The starting design is a nanobody that rests against the helices of its target, an RsbU phosphoserine phosphatase N-terminal domain-containing protein from Micrococcales.

Target: MSPHRPARLVVDDLTQDYRATLRRFLPRRDEAARESAYELGRHAFTGGISLLVMTRIHQNVAIEVLRETGPDDRVDVAERSGELLLEVLAAYDMSHRSVLEPRHDDRTP

Starting nanobody: QVQLQESGGGLVQPGGSLRLSCAASGSDLIIRIFGWYRQDPGKGRELVALIAKIGVPAYAGSVKGRFTISRDNAKNTVYLEMSSLKPEDTAVYYCNADVQISKTSLEDFWGQGTQVTVSS

Structure prediction before any mutation:
């Protein structure tokens, strides 16, 4: 039995790419970085990464950045990191709706 | 020390296609994000496309559906396939790379640029 699995390698690379994306987003709310976060979320969903795992990735990366952030900027950086998390969550939300309602979307749950 | 070398620019007619390439050289590189930017003289560089190491792309709205970014991680090379080119795509195109230098740190590097001209 292998001690690691393809999903673990995907999570490690996803973590690193998310970190790079968040750090590119934070200084200016770069729109392409925002779109990249959405697309990383879609990729993660398609690859079977649970929302809980993706949220943990965000939490770990955001804490890393906040530890480097001076007191005067901490609230702003926290707010911006939360904006990027919302893009990821939107990707999961839209992907779940597509799976649950494949015939055509209505606003039905 | 990381060096980025673009190639593939040139003159093309409207509606034409070009393929840009950018190869990164250096020891033990881990490039997290490759990007293509473009620039008119005297202005800042405008993002065109990004691609994460796991292969996830993102595009500026003005190029969606016409441009495709891809990367070859074994060769540390990024590509931009440009189709349905328009005169407004005329610019100097720059390769950009966010290189992982530690577990939590990145440093970005830029190429010298390659000219793309779309003209009748």
């Amino acid at each position: 039995m292998s001690p690691h699995r393809p999903a673990r390698l995907v999570v490690d690379d996803l973590t690193q790419d998310y970190r790079a994306t968040l750090r590119r987003f934070l200084p200016r709310r770069d729109e392409a970085a925002r779109e990249s976060a959405y697309e990383l979320g879609r990729h993660a969903f398609t690859g079977g990464i649970s929302l809980l795992v993706m949220t943990r990735i965000h939490q770990n990366v955001a804490i890393e950045v906040l530890r480097e952030t001076g007191p005067d900027d901490r609230v702003d950086v926290a707010e911006r990191s939360g904006e990027l998390l919302l893009e990821v969550l939107a990707a999961y939300d839209m992907s779940h709706r597509s799976v649950l309602e494949p015939r055509h979307d209505d606003r039905t749950p | 020390q990381v060096q980025l070398q673009e190639s593939g620019g040139g003159l093309v007619q409207p509606g034409g296609s070009l393929r840009l390439s950018c190869a990164a050289s250096g020891s033990d590189l881990i490039i997290r994000i490759f990007g293509w930017y473009r620039q008119d003289p005297g202005k800042g560089r405008e993002l065109v496309a990004l691609i994460a190491k796991i292969g996830v792309p993102a595009y500026a709205g003005s190029v969606k559906g016409r441009f495709t970014i891809s990367r070859d991680n074994a060769k540390n090379t990024v590509y931009l396939e440009m189709s349905s080119l328009k005169p407004e795509d005329t610019a100097v195109y720059y390769c950009n790379a966010d290189v992982q230098i530690s577990k939590t740190s990145l440093e970005d590097f830029w190429g010298q640029g390659t000219q793309v001209t779309v003209s009748s």

Residues are numbered sequentially along each chain, without an antibody numbering scheme. All structures and effects described here are computational predictions, unconfirmed by experiment.

The binder's CDR1 reaches the target's D13, D17 and A20, while CDR2 extends from that helix across to E35, E39, L40 and H43. CDR3 runs past the target's Q16, R19 and R23 and, with framework Y37, engages its R24. Each candidate is built on the template, the best design so far, and compared with it.

## Candidate 1: positions 56 and 58

V56→N with A58→P in the binder is predicted to weaken binding greatly. In the template's CDR2, V56 packs against the target's E39, L40 and H43, and A58 against E35 and S36. The candidate has no reliable pose. Asparagine makes a nonpolar contact polar and proline constrains the backbone, so either could be responsible.

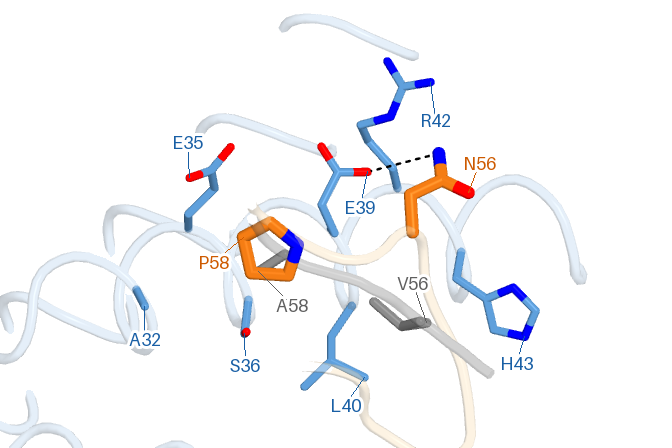
V56→N and A58→P near target E35, S36, E39, L40 and H43, with old side chains gray, new ones orange and target residues blue. In every panel, a dashed line is a polar contact in that particular model; only those that persist from model to model count as bonds in the text.

## Candidate 2: positions 32 and 59

Given R32→G and Y59→L, the candidate is expected to bind far less well than the template. R32, in CDR1, forms salt bridges with the target's D13 and D17, hydrogen-bonds to the D13 backbone and lies against Q16 and A20. Y59, in CDR2, only grazes target E35. No dependable pose emerges, and losing arginine's charge and reach is the likelier cause.

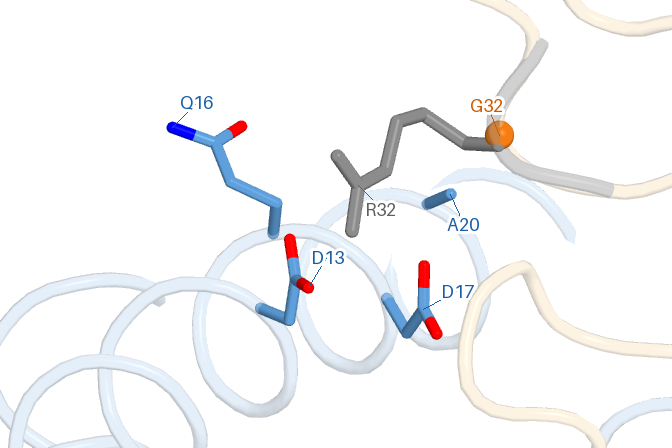
R32→G laid onto the earlier design's pose, beside target D13, Q16, D17 and A20.

## Candidate 3: position 54

For I54→Y, the computed verdict is strongly detrimental. CDR2's I54 nestles among the target's D13, D17, L40 and H43, with its backbone hydrogen-bonded to D17. Tyrosine alone makes the pose uncertain, suggesting that this space between helices suits a large, rigid ring poorly.

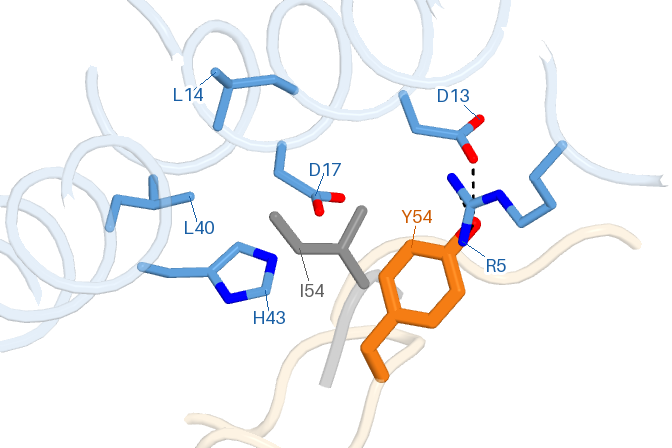
I54→Y among target D13, D17, L40 and H43.

## Candidate 4: position 56

V56→F in the binder weakens predicted binding. Valine fits against the target's E39, L40 and H43, whereas the phenylalanine candidate cannot be placed with confidence. Both side chains are hydrophobic, so size or shape is probably the difficulty.

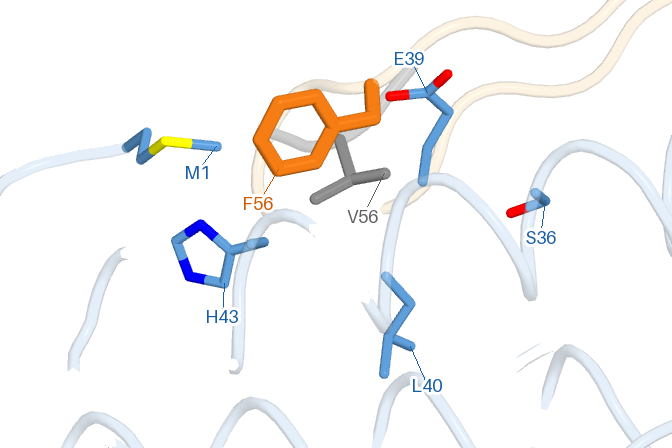
V56→F beside target E39, L40 and H43.

## Candidate 5: positions 52 and 53

Given A52→H and K53→E, predicted binding falls far short of the template's. In CDR2, A52 touches the target's D17, while K53 pairs with D13 and makes a backbone hydrogen bond to D17. The candidate finds no convincing pose. Glutamate may be repelled by these aspartates, or histidine may fit badly beside them.

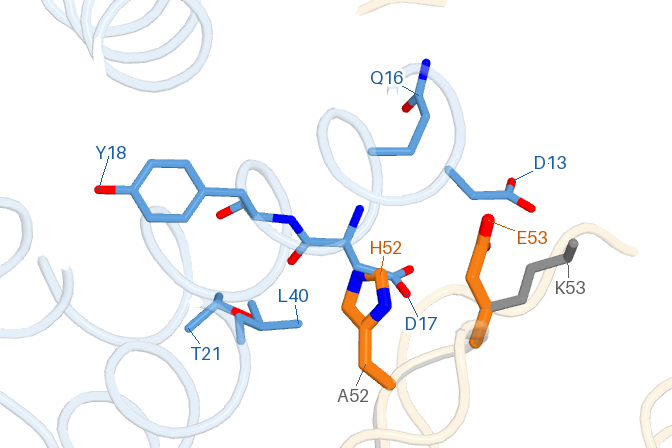
A52→H and K53→E laid onto the earlier design's pose, near target D13, D17 and L40.

## Candidate 6: positions 32 and 54

The modelled verdict on R32→G with I54→L is heavily unfavorable. Both original residues contact the target's D13 and D17, and the new pose is unreliable. Glycine removes the salt bridges, as in candidate 2, so this result says little about leucine.

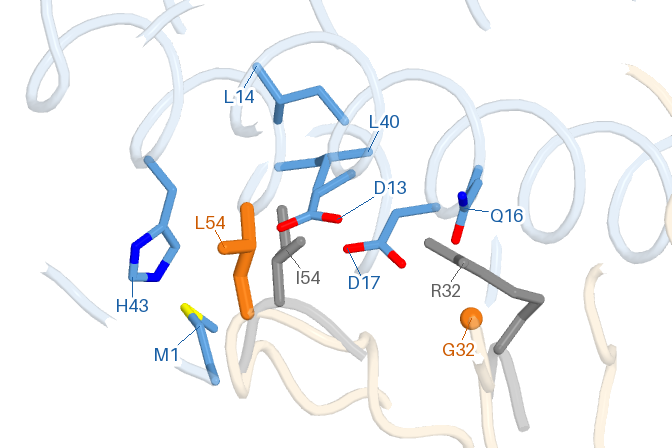
R32→G and I54→L near target D13, D17, L40 and H43.

## Candidate 7: positions 58 and 108

A58→I with D108→E in the binder is predicted to strengthen binding greatly. Where alanine touches the target's E35 and S36, isoleucine packs against A32 and E35. In CDR3, D108 has no steady partner, while the longer glutamate just reaches target R24. The binder's I33 also gains contact with R24. Added nonpolar surface and a better-placed negative charge may both help. This candidate becomes the template.

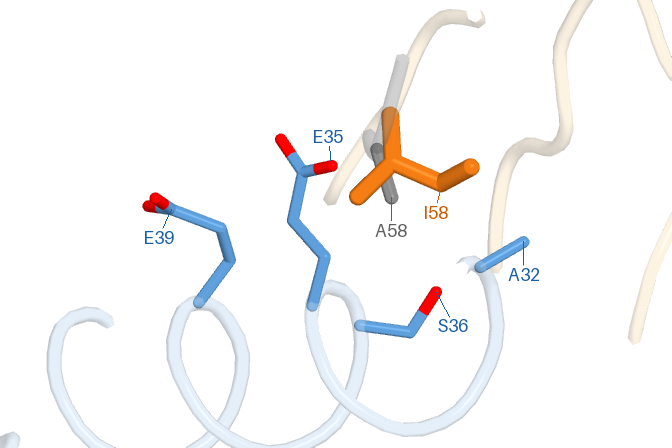
A58→I beside target A32, E35 and S36.

## Candidate 8: positions 32 and 56

Given R32→L and V56→I, the candidate is expected to trail the template by a wide margin. It has no trustworthy pose. Leucine cannot reproduce arginine's salt bridges to the target's D13 and D17, and isoleucine adds bulk where valine meets E39, L40 and H43. Their effects cannot be separated.

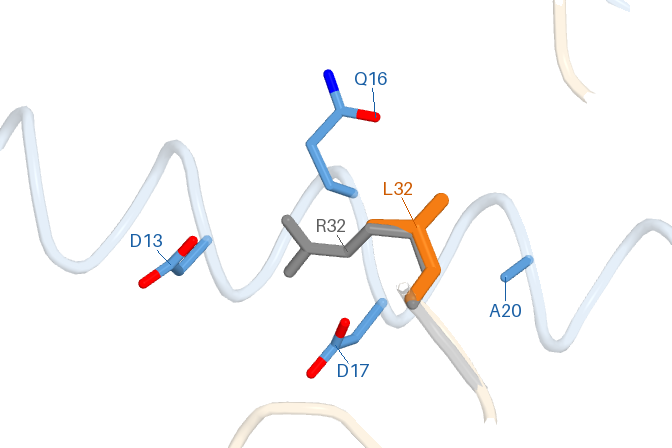
R32→L laid onto the earlier design's pose, beside target D13, Q16, D17 and A20.

## Candidate 9: positions 57 and 58

For P57→G with I58→L, the predicted effect is severely detrimental. P57 merely brushes the target's E39, I58 rests on A32 and E35, and the candidate's placement is uncertain. Glycine may loosen a CDR2 loop that proline holds in shape, or leucine's different branching may spoil the fit.

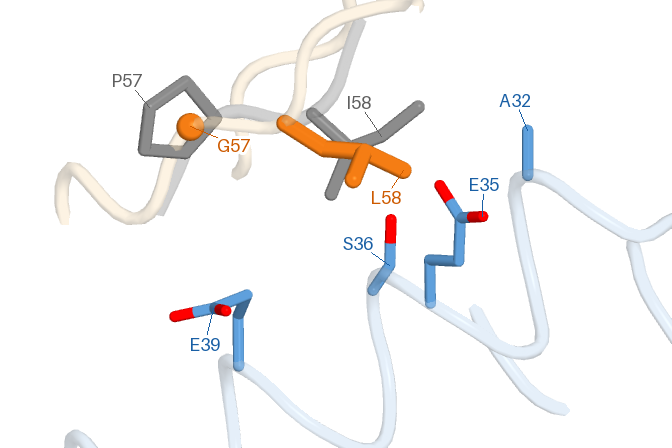
P57→G and I58→L near target A32, E35 and E39.

## Candidate 10: positions 33 and 98

I33→V with D98→N in the binder sharply weakens predicted binding. CDR1's I33 packs against the target's A20 and R24, and CDR3's D98 forms a salt bridge with R24. The shorter valine and neutral asparagine only skim that arginine. Hydrogen bonds from binder N96 to target R24 and from the binder's K103 backbone to target Q16 also disappear. Losing packing and charge together appears to unsettle this patch.

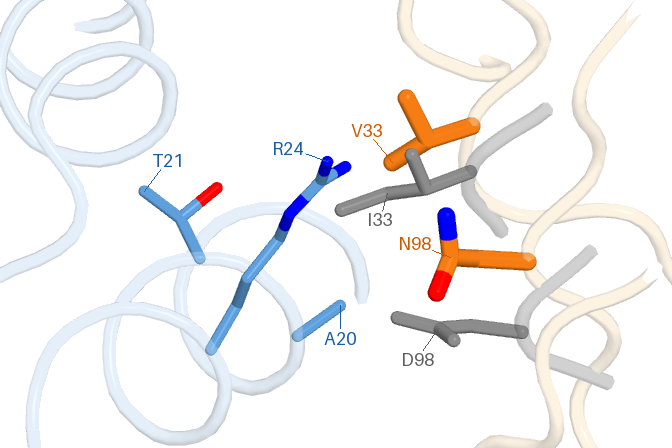
I33→V and D98→N near target A20, T21 and R24.

## Candidate 11: position 58

Given I58→D, the candidate is expected to bind much more weakly than the template. Isoleucine lies against the target's A32 and E35, while aspartate yields no reliable pose. It probably both sacrifices nonpolar packing and repels the target's E35.

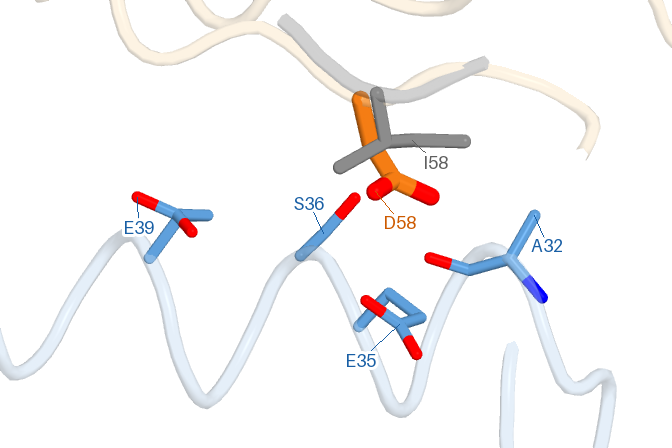
I58→D beside target A32, E35, S36 and E39.

## Candidate 12: positions 53 and 54

The computed verdict on K53→R with I54→R is strongly detrimental. Both template residues make backbone hydrogen bonds to the target's D17, and I54 also packs among D13, L40 and H43. The candidate has no well-defined pose. Despite the nearby acids, a long, charged side chain may be hard to accommodate at 54.

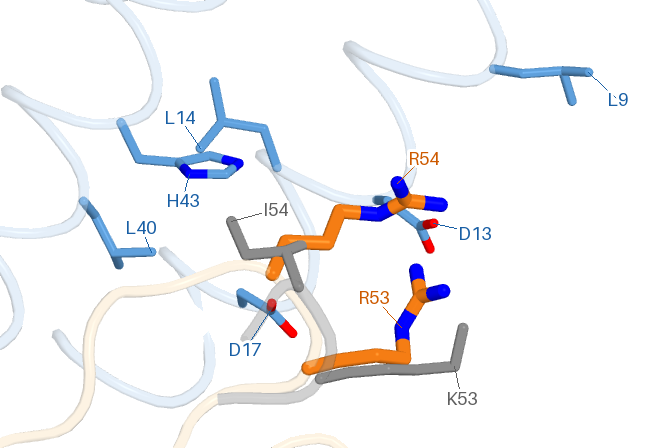
K53→R and I54→R laid onto the earlier design's pose, near target D13, D17, L40 and H43.

## Candidate 13: positions 53 and 103

K53→R with K103→D in the binder strengthens predicted binding. R53 keeps the backbone hydrogen bond to the target's D17, and D103, in CDR3, keeps those to Q16 and R19. These unchanged contacts do not explain the gain. Both mutations enter the template, and the tolerance of R53 points to I54→R as the main problem in candidate 12.

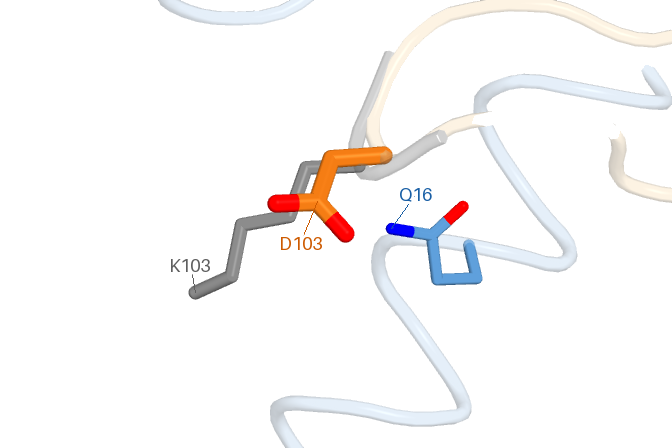
K103→D beside target Q16.

## Candidate 14: position 52

Given A52→L, the candidate is expected to surpass the template in binding. Leucine retains alanine's contact with the target's D17 and extends to L40, while binder I58 gains packing against target S36. The larger aliphatic side chain plausibly fills spare room between the helices. L52 is carried forward.

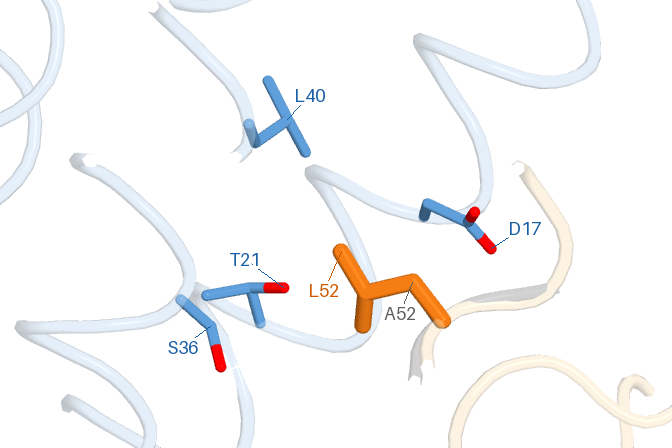
A52→L among target D17, T21, S36 and L40.

## Candidate 15: positions 53 and 103

For R53→Y with D103→R, the predicted verdict is roughly neutral. Backbone hydrogen bonds persist from 53 to the target's D17 and from 103 to Q16 and R19, which may explain why such different side chains are tolerated. Tyrosine adds packing against target D13, while binder R32 loses its bond to the D13 backbone and gains packing against D17. The template stays.

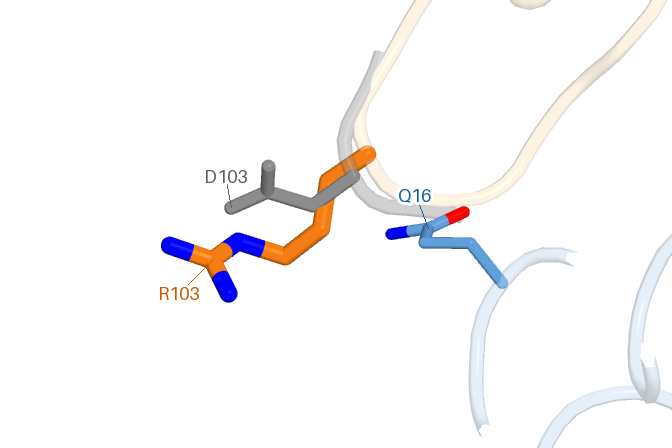
D103→R beside target Q16.

## Candidate 16: positions 54 and 98

I54→L with D98→S in the binder leaves predicted binding about the same. Leucine keeps the contacts with the target's D13, D17 and H43 but exchanges L40 for L14. Serine replaces the salt bridge to target R24 with a hydrogen bond. Binder Y37 loses its bond to R24, and binder R32 shifts as in candidate 15. These substitutes seem adequate together, but the template is retained.

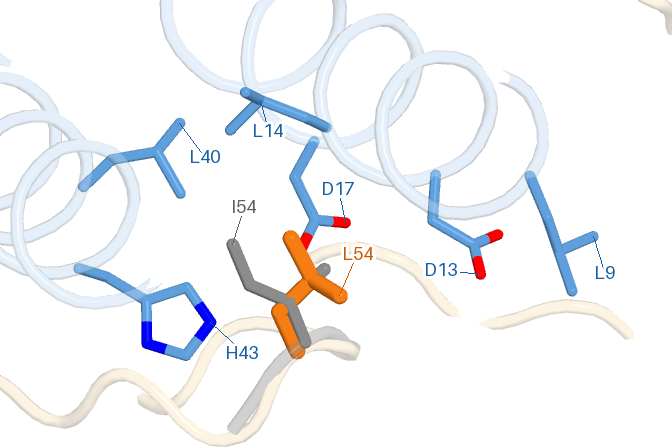
I54→L among target D13, L14, D17, L40 and H43.

## Candidate 17: positions 32 and 59

Given R32→K and Y59→L, expected binding falls far below the template's. Lysine hydrogen-bonds to the target's Q16 and touches A20, but makes no salt bridge with D13 or D17. Leucine, like tyrosine, only grazes target E35. The binder's Q100, D103 and T104 lose contacts with target Q16, R19 and E64, respectively. Positive charge alone seems unable to replace arginine's branched, hydrogen-bonding tip, although Y59→L may share the blame.

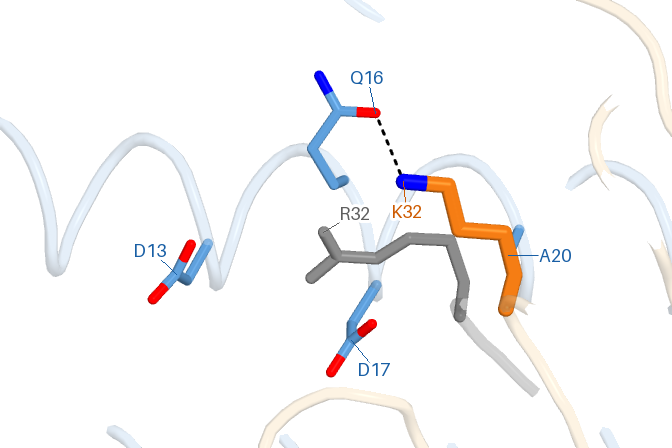
R32→K beside target D13, Q16, D17 and A20.

## Candidate 18: positions 33 and 54

The modelled verdict on I33→V with I54→F is strongly unfavorable. Valine retains only faint contact with the target's A20 and R24. Phenylalanine still meets target L40 and H43 but loses D13 and D17, including the backbone bond. Binder L52 moves from target D17 and L40 to S36, binder L50 picks up target A32, and binder R32 loses its bond to the target's D13 backbone. The ring may displace CDR2, though the shorter valine could also contribute.

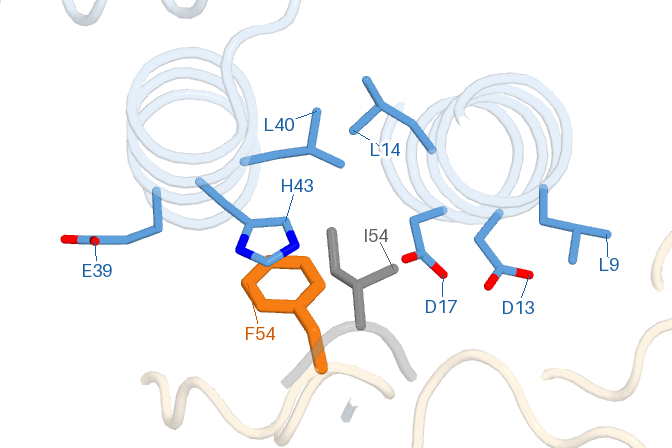
I54→F near target D13, D17, L40 and H43.

## What the target asks of a binder

The best design is candidate 14, carrying A52→L, K53→R, A58→I, K103→D and D108→E. It is predicted to bind far better than the starting nanobody, with a confidently modelled interface in which binder E108 forms a salt bridge with target R24.

Final nanobody: QVQLQESGGGLVQPGGSLRLSCAASGSDLIIRIFGWYRQDPGKGRELVALILRIGVPIYAGSVKGRFTISRDNAKNTVYLEMSSLKPEDTAVYYCNADVQISDTSLEEFWGQGTQVTVSS

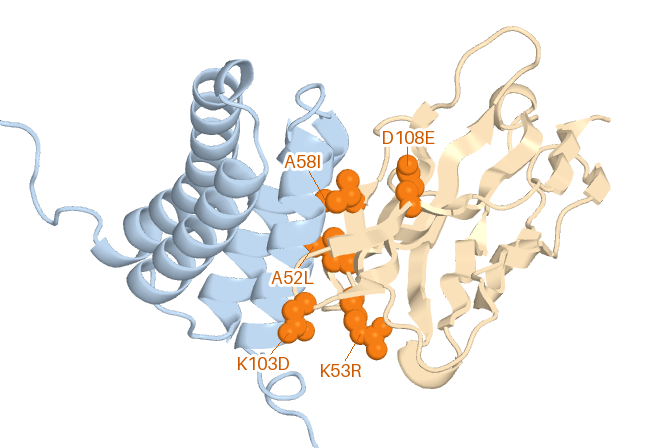
The whole final complex, with the target pale blue, the binder pale orange and side chains that differ from the start as orange spheres.

The predictions favor arginine at binder position 32, facing the target's D13 and D17. Every replacement fares badly, although each comes with a second mutation. Across CDR2 they favor fitted aliphatic side chains: leucine at 52, isoleucine or perhaps leucine at 54, valine at 56 and isoleucine at 58, together covering the target's D17, L40, H43 and E35.

Around the target's R24, the favored arrangement combines packing from binder I33 with polar partners at Y37, N96, D98 and E108, though serine can serve at 98 alongside L54. Binder positions 53 and 103 bond through their backbones and allow more variety.

The predictions argue against aromatic rings at binder positions 54 and 56 and against aspartate at 58. Less certainly, because the evidence comes from paired mutations, they also discourage arginine at 54 and shortening I33.